Side-chain recognition between a minibinder and a DUF503 protein

The target was a bacterial DUF503 domain-containing protein: MLVAVLIAELLFPDAASLKDKRRRLSGLVARIRANYPVSVAEVGGQDLWQRGTVGAALVTTDGRLARSMLDRIAGGIGRDGEVELLSSRVEFFYPEGSETE

The starting design was a minibinder of 76 residues: DKKKKKKWEAIALLDKKGSVVVVAMDYDPEEETEEEFMKRLNKVAEEVLKAVKEGDDDKAKKIAKENGAIAIIKNN

Predicted complex (target, then binder):
Amino acid sequence: MLVAVLIAELLFPDAASLKDKRRRLSGLVARIRANYPVSVAEVGGQDLWQRGTVGAALVTTDGRLARSMLDRIAGGIGRDGEVELLSSRVEFFYPEGSETE
Amino acid sequence: DKKKKKKWEAIALLDKKGSVVVVAMDYDPEEETEEEFMKRLNKVAEEVLKAVKEGDDDKAKKIAKENGAIAIIKNN
């Protein structure tokens, strides 16, 4: 069992207010949540007009499948022009040894 | 085989220093709804992150374990 995490740094081009940025971000988050089995939310930059950080996480036993899914999420972020991907990284987290017996 | 009954969920949190905190927990979807579970998970995650912000990763992991969760911390 591992947890796969995408950390994505975002630009919101021409966002005219914090409210405008949050509307675009909410739409992105909802779209990701609807199409992928991940927990996703804004994890940084909440008070910035044109920047934000999104984190997406899933529990999996298949790191290759998880990496492929997170890469697709990242690759789709900028397709509508309201959000631009500045950078992203995928990290894997492995729970320490079994304490479940 | 009882693994079919349990569902694992995880959330990721980021502190200002760039540390990534992951909290993972399982639940039985026959015993509670996903909405009820996510509220529990988020509450546990808030307490875990608070301990991480205090610099006490051992306390953060203990809090998670006491609530049936796993906390994983990667400090930057």
């Amino acid at each position: 069992m591992l947890v796969a995490v995408l950390i994505a740094e975002l630009l919101f081009p021409d966002a005219a207010s914090l409210k405008d940025k949050r509307r675009r971000l909410s739409g992105l988050v909802a779209r990701i949540r609807a199409n992928y089995p991940v927990s996703v939310a804004e994890v940084g930059g909440q008070d910035l007009w044109q920047r934000g950080t999104v984190g997406a996480a899933l529990v999996t036993t298949d790191g290759r499948l998880a990496r492929s899914m997170l890469d697709r999420i990242a690759g789709g972020i900028g397709r509508d022009g309201e959000v631009e991907l500045l950078s992203s990284r995928v990290e894997f987290f492995y729970p320490e040894g079994s304490e479940t017996e | 085989d009882k693994k079919k009954k349990k569902k694992w969920e995880a959330i990721a949190l980021l502190d200002k220093k760039g540390s990534v905190v992951v909290v993972a927990m399982d639940y039985d979807p026959e015993e509670e709804t996903e909405e009820e579970f996510m509220k529990r998970l988020n509450k546990v995650a808030e307490e875990v992150l608070k301990a991480v912000k205090e610099g006490d990763d051992d306390k953060a992991k203990k809090i998670a374990k006491e609530n049936g969760a796993i906390a994983i911390i990667k400090n930057n």

The site lay mainly on the target's strands, which presented nonpolar Val3, Val5, Ile7, Val43, Ala57, Val59 and Phe93 alongside polar Ser39, Thr53, Arg89 and Glu91. Loop residues Met1, Tyr94 and Pro95 completed it. The binder faced this surface with Trp8, Ala10, Ala12 and Leu14 on its first strand, Val20 and Val22 on its second, and Ile70, Ile72 and Lys74 on its third.

All structures and outcomes here were predicted by computation, and none was tested by experiment. Each mutation was made in the best binder so far, called the template, and judged against it.

1. In silico, the affinity of the p.Trp8Phe design fell far below that of the template. The binder's Trp8, on the first strand, had rested against target Met1 and Val59. Phenylalanine offered a smaller ring that may have covered them less fully, although no reliable binding geometry emerged to show this.

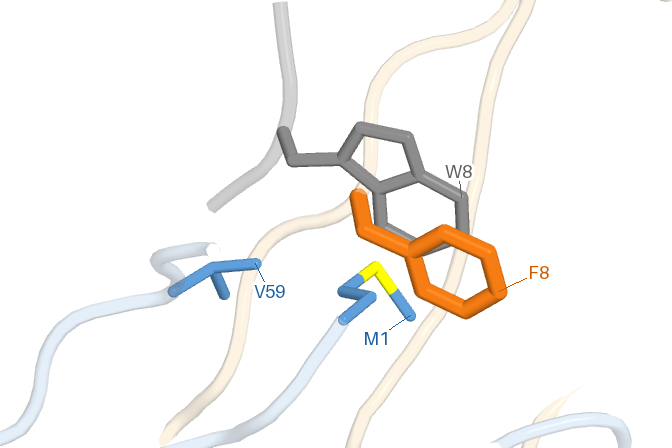
The p.Trp8Phe mutation with target Met1 and Val59, showing the old side chain in gray, the new one in orange and target residues in blue. Throughout, dashed lines are the polar contacts of just the one model drawn; only those that persist from model to model count as bonds in the text.

2. Grafting p.Lys61Tyr onto the template greatly loosened its predicted grip. Lys61, in the binder's second helix, had made no lasting contact with the target, and the tyrosine design could not be placed with confidence. The contacts did not explain the loss.

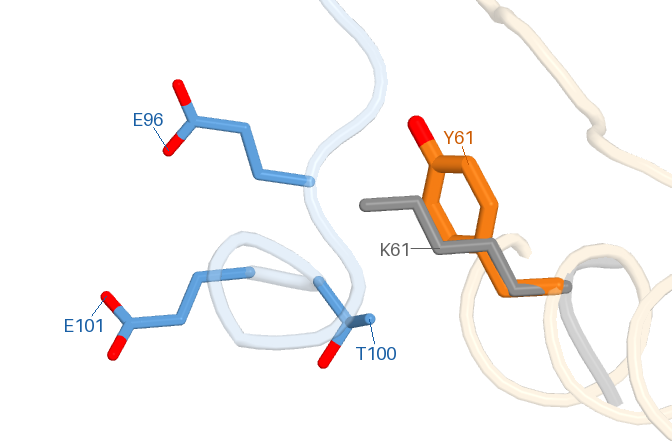
The p.Lys61Tyr mutation with target Glu96, Thr100 and Glu101.

3. The p.Ile11Gln design was predicted to be a worse binder. Ile11, on the binder's first strand, had only grazed target Ser39 and Ala57, and with glutamine the bound arrangement became uncertain. Isoleucine is nonpolar and branched at the β-carbon, which suits strands, so its value may have lain in supporting the binder's own structure.

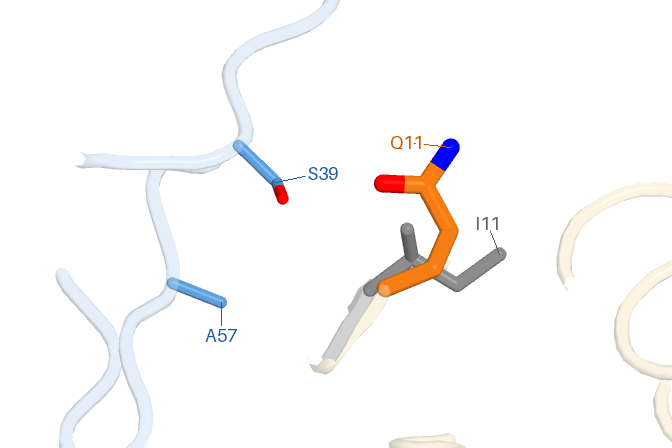
The p.Ile11Gln mutation with target Ser39 and Ala57.

4. With p.Lys74Glu, modelled binding suffered severely. Lys74, on the binder's third strand, had formed a salt bridge with target Glu91 and lain against Phe93. No dependable complex was obtained for the mutant, but reversing the charge would be expected to turn attraction to Glu91 into repulsion.

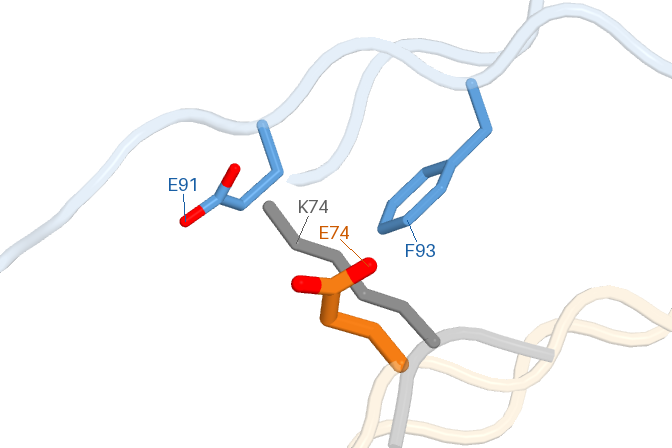
The p.Lys74Glu mutation with target Glu91 and Phe93.

5. In the p.Leu14Ala design, the computed association was much weaker than in the template. The binder's Leu14 had extended from the first strand to make a hydrophobic contact with target Val43. A methyl group was probably too short to span that distance, though the mutant's position on the target remained unresolved.

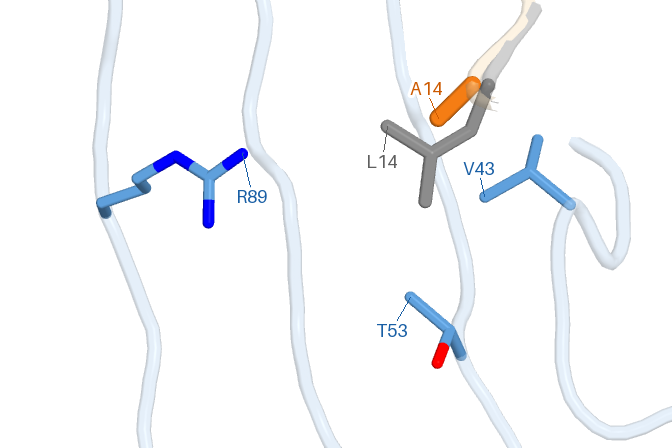
The p.Leu14Ala design laid onto the earlier design's pose, with target Val43, Thr53 and Arg89.

6. For p.Leu14Asp, the predicted binding outlook was strongly negative. The binder again gave up the leucine that had met target Val43, and again had no clear binding mode. Aspartate is short and costly to strip of water. Together with the alanine result, this suggested a need for nonpolar bulk at the position.

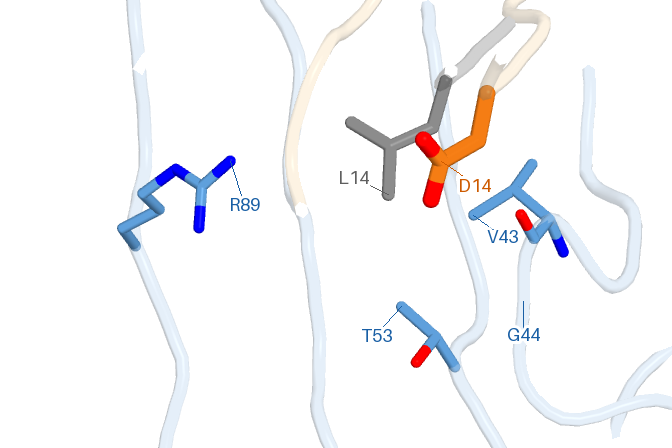
The p.Leu14Asp mutation with target Val43, Gly44, Thr53 and Arg89.

7. The computed affinity of the p.Ala12Phe design declined steeply relative to the template. Ala12, on the binder's first strand, had set its methyl group against target Val5, whereas the mutant found no convincing fit. Where alanine already reached the opposing surface, a phenyl ring probably lacked room, however compatible its chemistry.

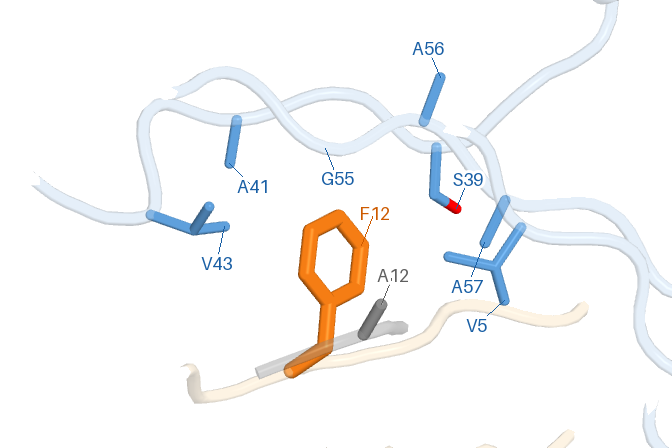
The p.Ala12Phe mutation with target residues including Val5, Ala41, Val43 and Ala57.

8. Introducing p.Lys4Ser into the template tightened its predicted hold on the target. The position lay in a binder loop, and neither lysine nor serine touched the target consistently, so direct contacts gave no reason for the gain. This design became the template, and Ser4 was carried forward.

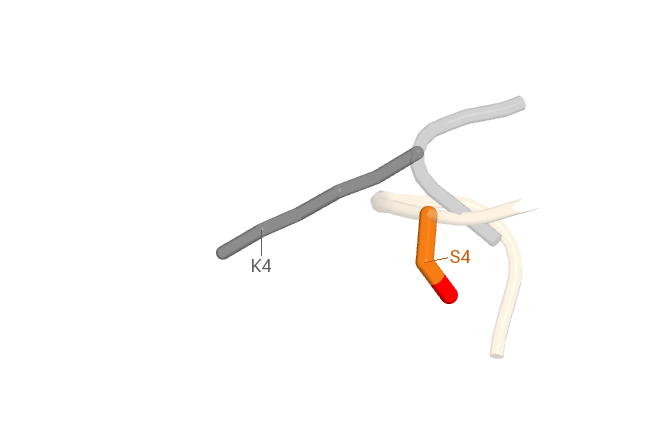
The p.Lys4Ser mutation, with the old binder laid onto the new pose and no target residue near enough to draw.

9. The p.Glu9Leu design was modelled as a much poorer binder. Glu9, on the binder's first strand, had brushed target Val59 only lightly. Leucine might seem a better partner for valine, yet it yielded no trustworthy complex, and so slight an original contact could not account for so large a loss.

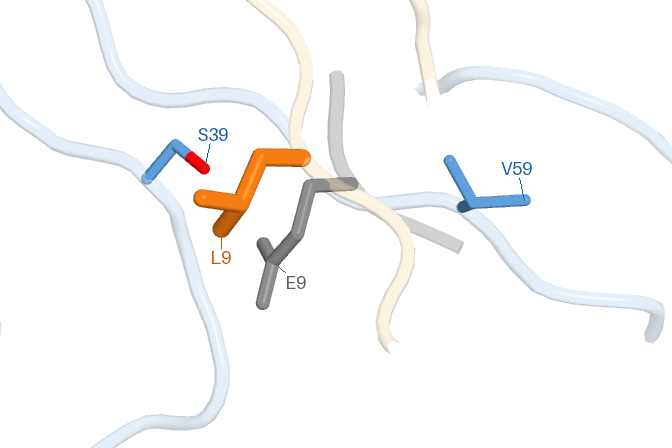
The p.Glu9Leu mutation with target Ser39 and Val59.

10. In the case of p.Trp8Ala, predicted binding suffered heavily. The mutation removed the whole indole ring with which the binder had covered target Met1 and Val59, and left the bound orientation in doubt. As with phenylalanine, a loss of nonpolar surface was a plausible cause.

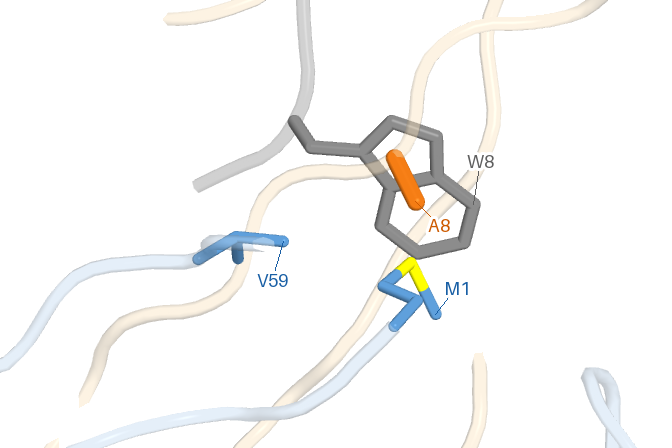
The p.Trp8Ala mutation with target Met1 and Val59.

11. With p.Trp8Phe, now on the Ser4 template, the modelled attachment to the target was far weaker. Tryptophan had still lain against target Met1 and Val59, while the phenylalanine design settled into no definite arrangement. The change in the binder's loop had evidently not made the larger ring dispensable.

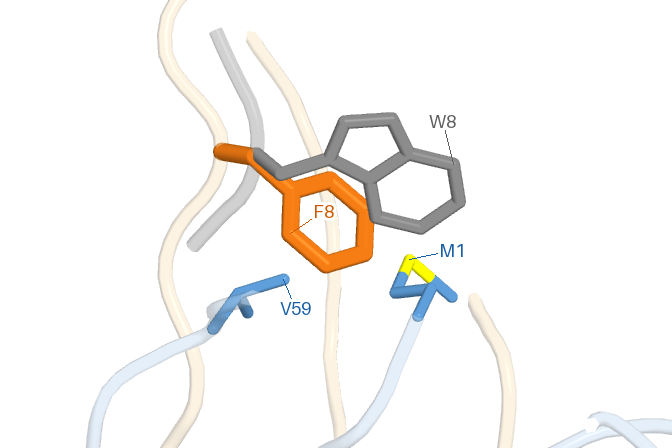
The p.Trp8Phe mutation with target Met1 and Val59.

12. The computed outlook for binding with p.Lys74Leu was very unfavorable. In this template, the binder's Lys74 had donated a hydrogen bond to the backbone of target Phe92 while leaning on Phe93. Leucine's contacts could not be established. Like glutamate, it lacked lysine's reach and positively charged donor group, which may explain why both fared badly.

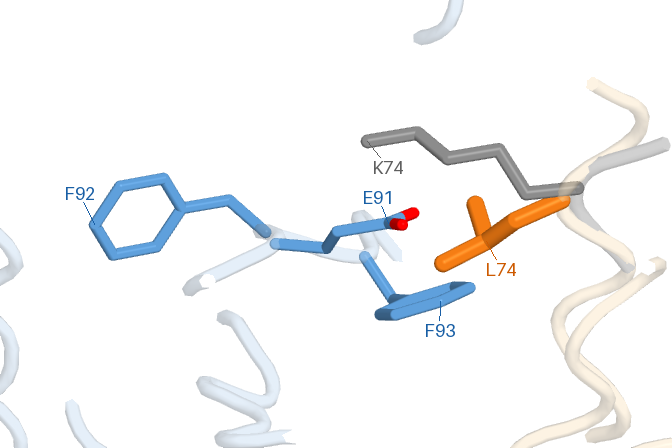
The p.Lys74Leu design laid onto the earlier design's pose, with target Glu91, Phe92 and Phe93.

13. Prediction marked p.Ala10Gly as a far worse binder. Ala10, on the binder's first strand, had touched target Val3 and made a backbone hydrogen bond to Ser39. The glycine design could not be located reliably on the site. Glycine can form the same hydrogen bond, but it has no methyl group, and its flexibility may have unsettled the strand.

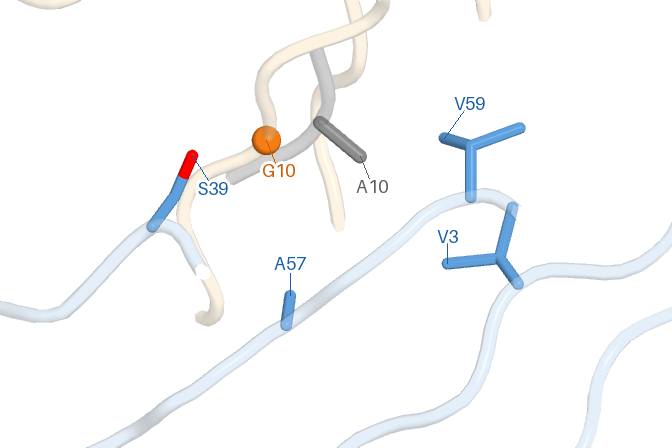
The p.Ala10Gly mutation with target Val3, Ser39, Ala57 and Val59.

14. As for p.Ile11Phe, computed binding deteriorated sharply. The binder's Ile11 had made only glancing contact with target Ser39 and Ala57, and no well-defined complex formed with phenylalanine. Since both a polar and an aromatic replacement had lost ground, isoleucine's particular shape probably mattered, beyond hydrophobicity alone.

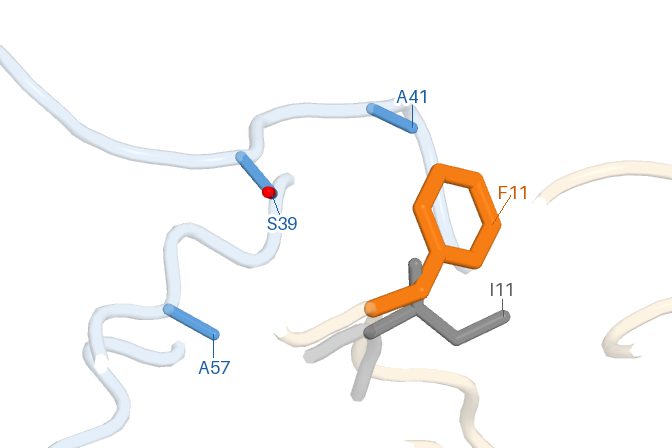
The p.Ile11Phe mutation with target Ser39, Ala41 and Ala57.

15. In the p.Glu46Lys design, the predicted interaction was much weaker than in the template. Glu46, in the binder's first helix, had no regular partner on the target, and the mutant's placement was uncertain. The charge reversal might have disturbed the binder itself, but the contacts offered no explanation.

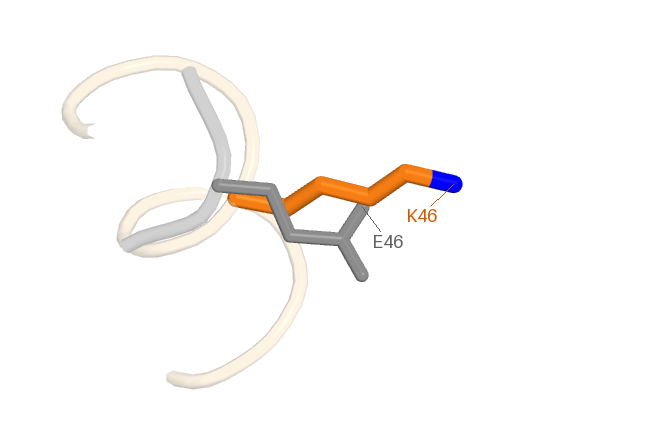
The p.Glu46Lys mutation, with no target residue near enough to draw.

16. In silico, the affinity of the p.Ile72Phe design improved over the template. Ile72, on the binder's third strand, had met target Phe93 and Pro95. Phenylalanine kept both partners and also reached target Val3 and Tyr94, although the binder's Ile70 lost its contact with Pro95. The broad ring seemed to fill this nonpolar, partly aromatic patch more completely. The design, carrying Ser4 and Phe72, became the template.

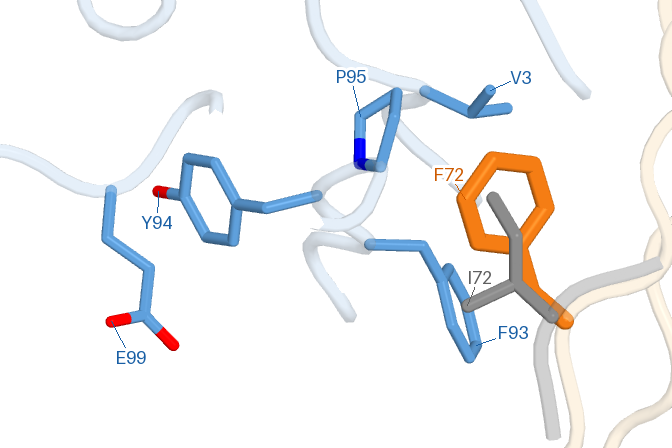
The p.Ile72Phe mutation with target Val3, Phe93, Tyr94, Pro95 and Glu99.

17. Grafting p.Trp8Phe onto the Ser4 and Phe72 template greatly loosened its modelled grip. This time the complex was interpretable: the binder's Phe8 touched target Met1 and Val59, as tryptophan had, and its Lys74 gained a hydrogen bond to the backbone of target Phe92. The contacts alone therefore did not explain the decline. The smaller ring may have buried less of the same partners.

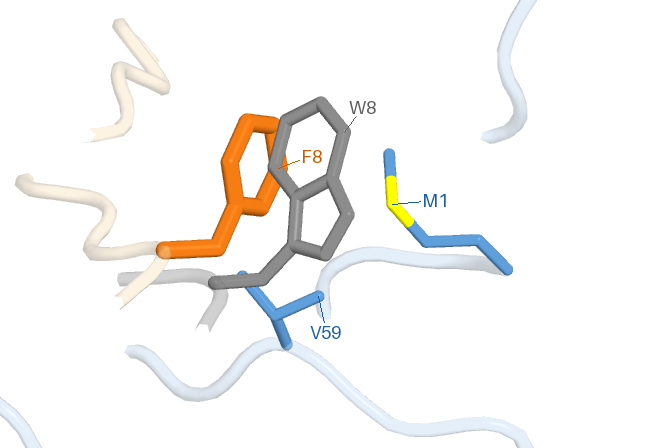
The p.Trp8Phe mutation with target Met1 and Val59.

18. For p.Val20Leu, the predicted binding outlook was positive. Val20, on the binder's second strand, had reached only target Phe93, whereas leucine also met Ile7 and Glu91. Elsewhere, the binder's Ala10 regained its backbone hydrogen bond to target Ser39 but parted from Val3, and target Val5 exchanged the binder's Ala12 for its Val22. Leucine's extra length probably filled space over the target's strands, with a small resettling of the interface. The mutation was kept.

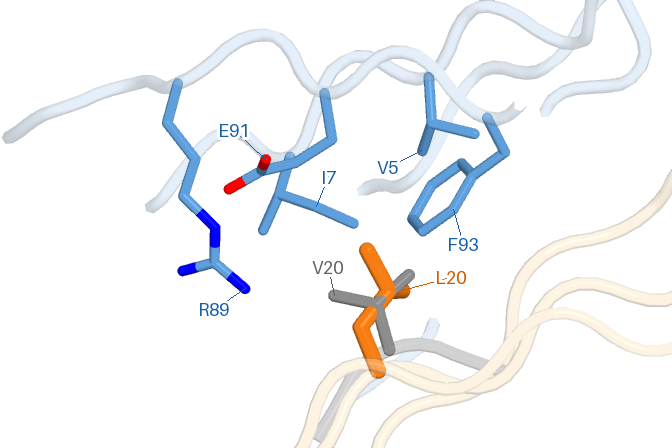
The p.Val20Leu mutation with target Val5, Ile7, Arg89, Glu91 and Phe93.

The best design of the series, predicted to bind far better than the start, was p.Lys4Ser + p.Val20Leu + p.Ile72Phe: DKKSKKKWEAIALLDKKGSLVVVAMDYDPEEETEEEFMKRLNKVAEEVLKAVKEGDDDKAKKIAKENGAIAFIKNN

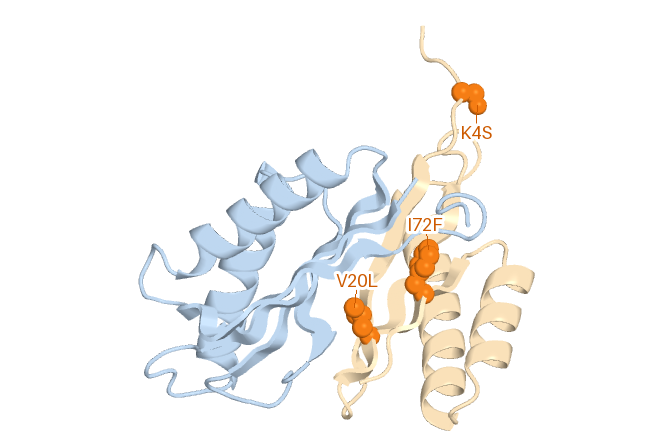
The whole final complex, with the target in pale blue, the binder in pale orange and the side chains that differ from the start as orange spheres.

Against this target, the predictions favored a largely nonpolar three-stranded face with each side chain sized to its place. On the binder's first strand, that meant tryptophan at position 8 over target Met1 and Val59, and leucine at 14 against target Val43. Between them, alanine was preferred to glycine at 10, where the backbone bonded to target Ser39, and to phenylalanine at 12.

Added bulk was favored around target Phe93. There the binder's Leu20 extended to target Ile7 and Glu91, and its Phe72 spanned target Val3, Tyr94 and Pro95. In the final complex the binder's Val22 also met target Val3, Val5 and Phe93, and its Ile70 again touched target Pro95, though neither position was varied. Binder position 74 favored lysine, whose long, positive side chain could pair with target Glu91 or the Phe92 backbone. Serine was preferred at binder position 4 for no evident reason.

The predictions argued against shrinking the binder's Trp8 or Leu14, putting an acid opposite target Val43, or removing the positive charge at binder position 74. They also disfavored every replacement tried for the binder's Glu9, Ile11, Glu46 and Lys61, so having little contact with the target did not make a residue safe to change.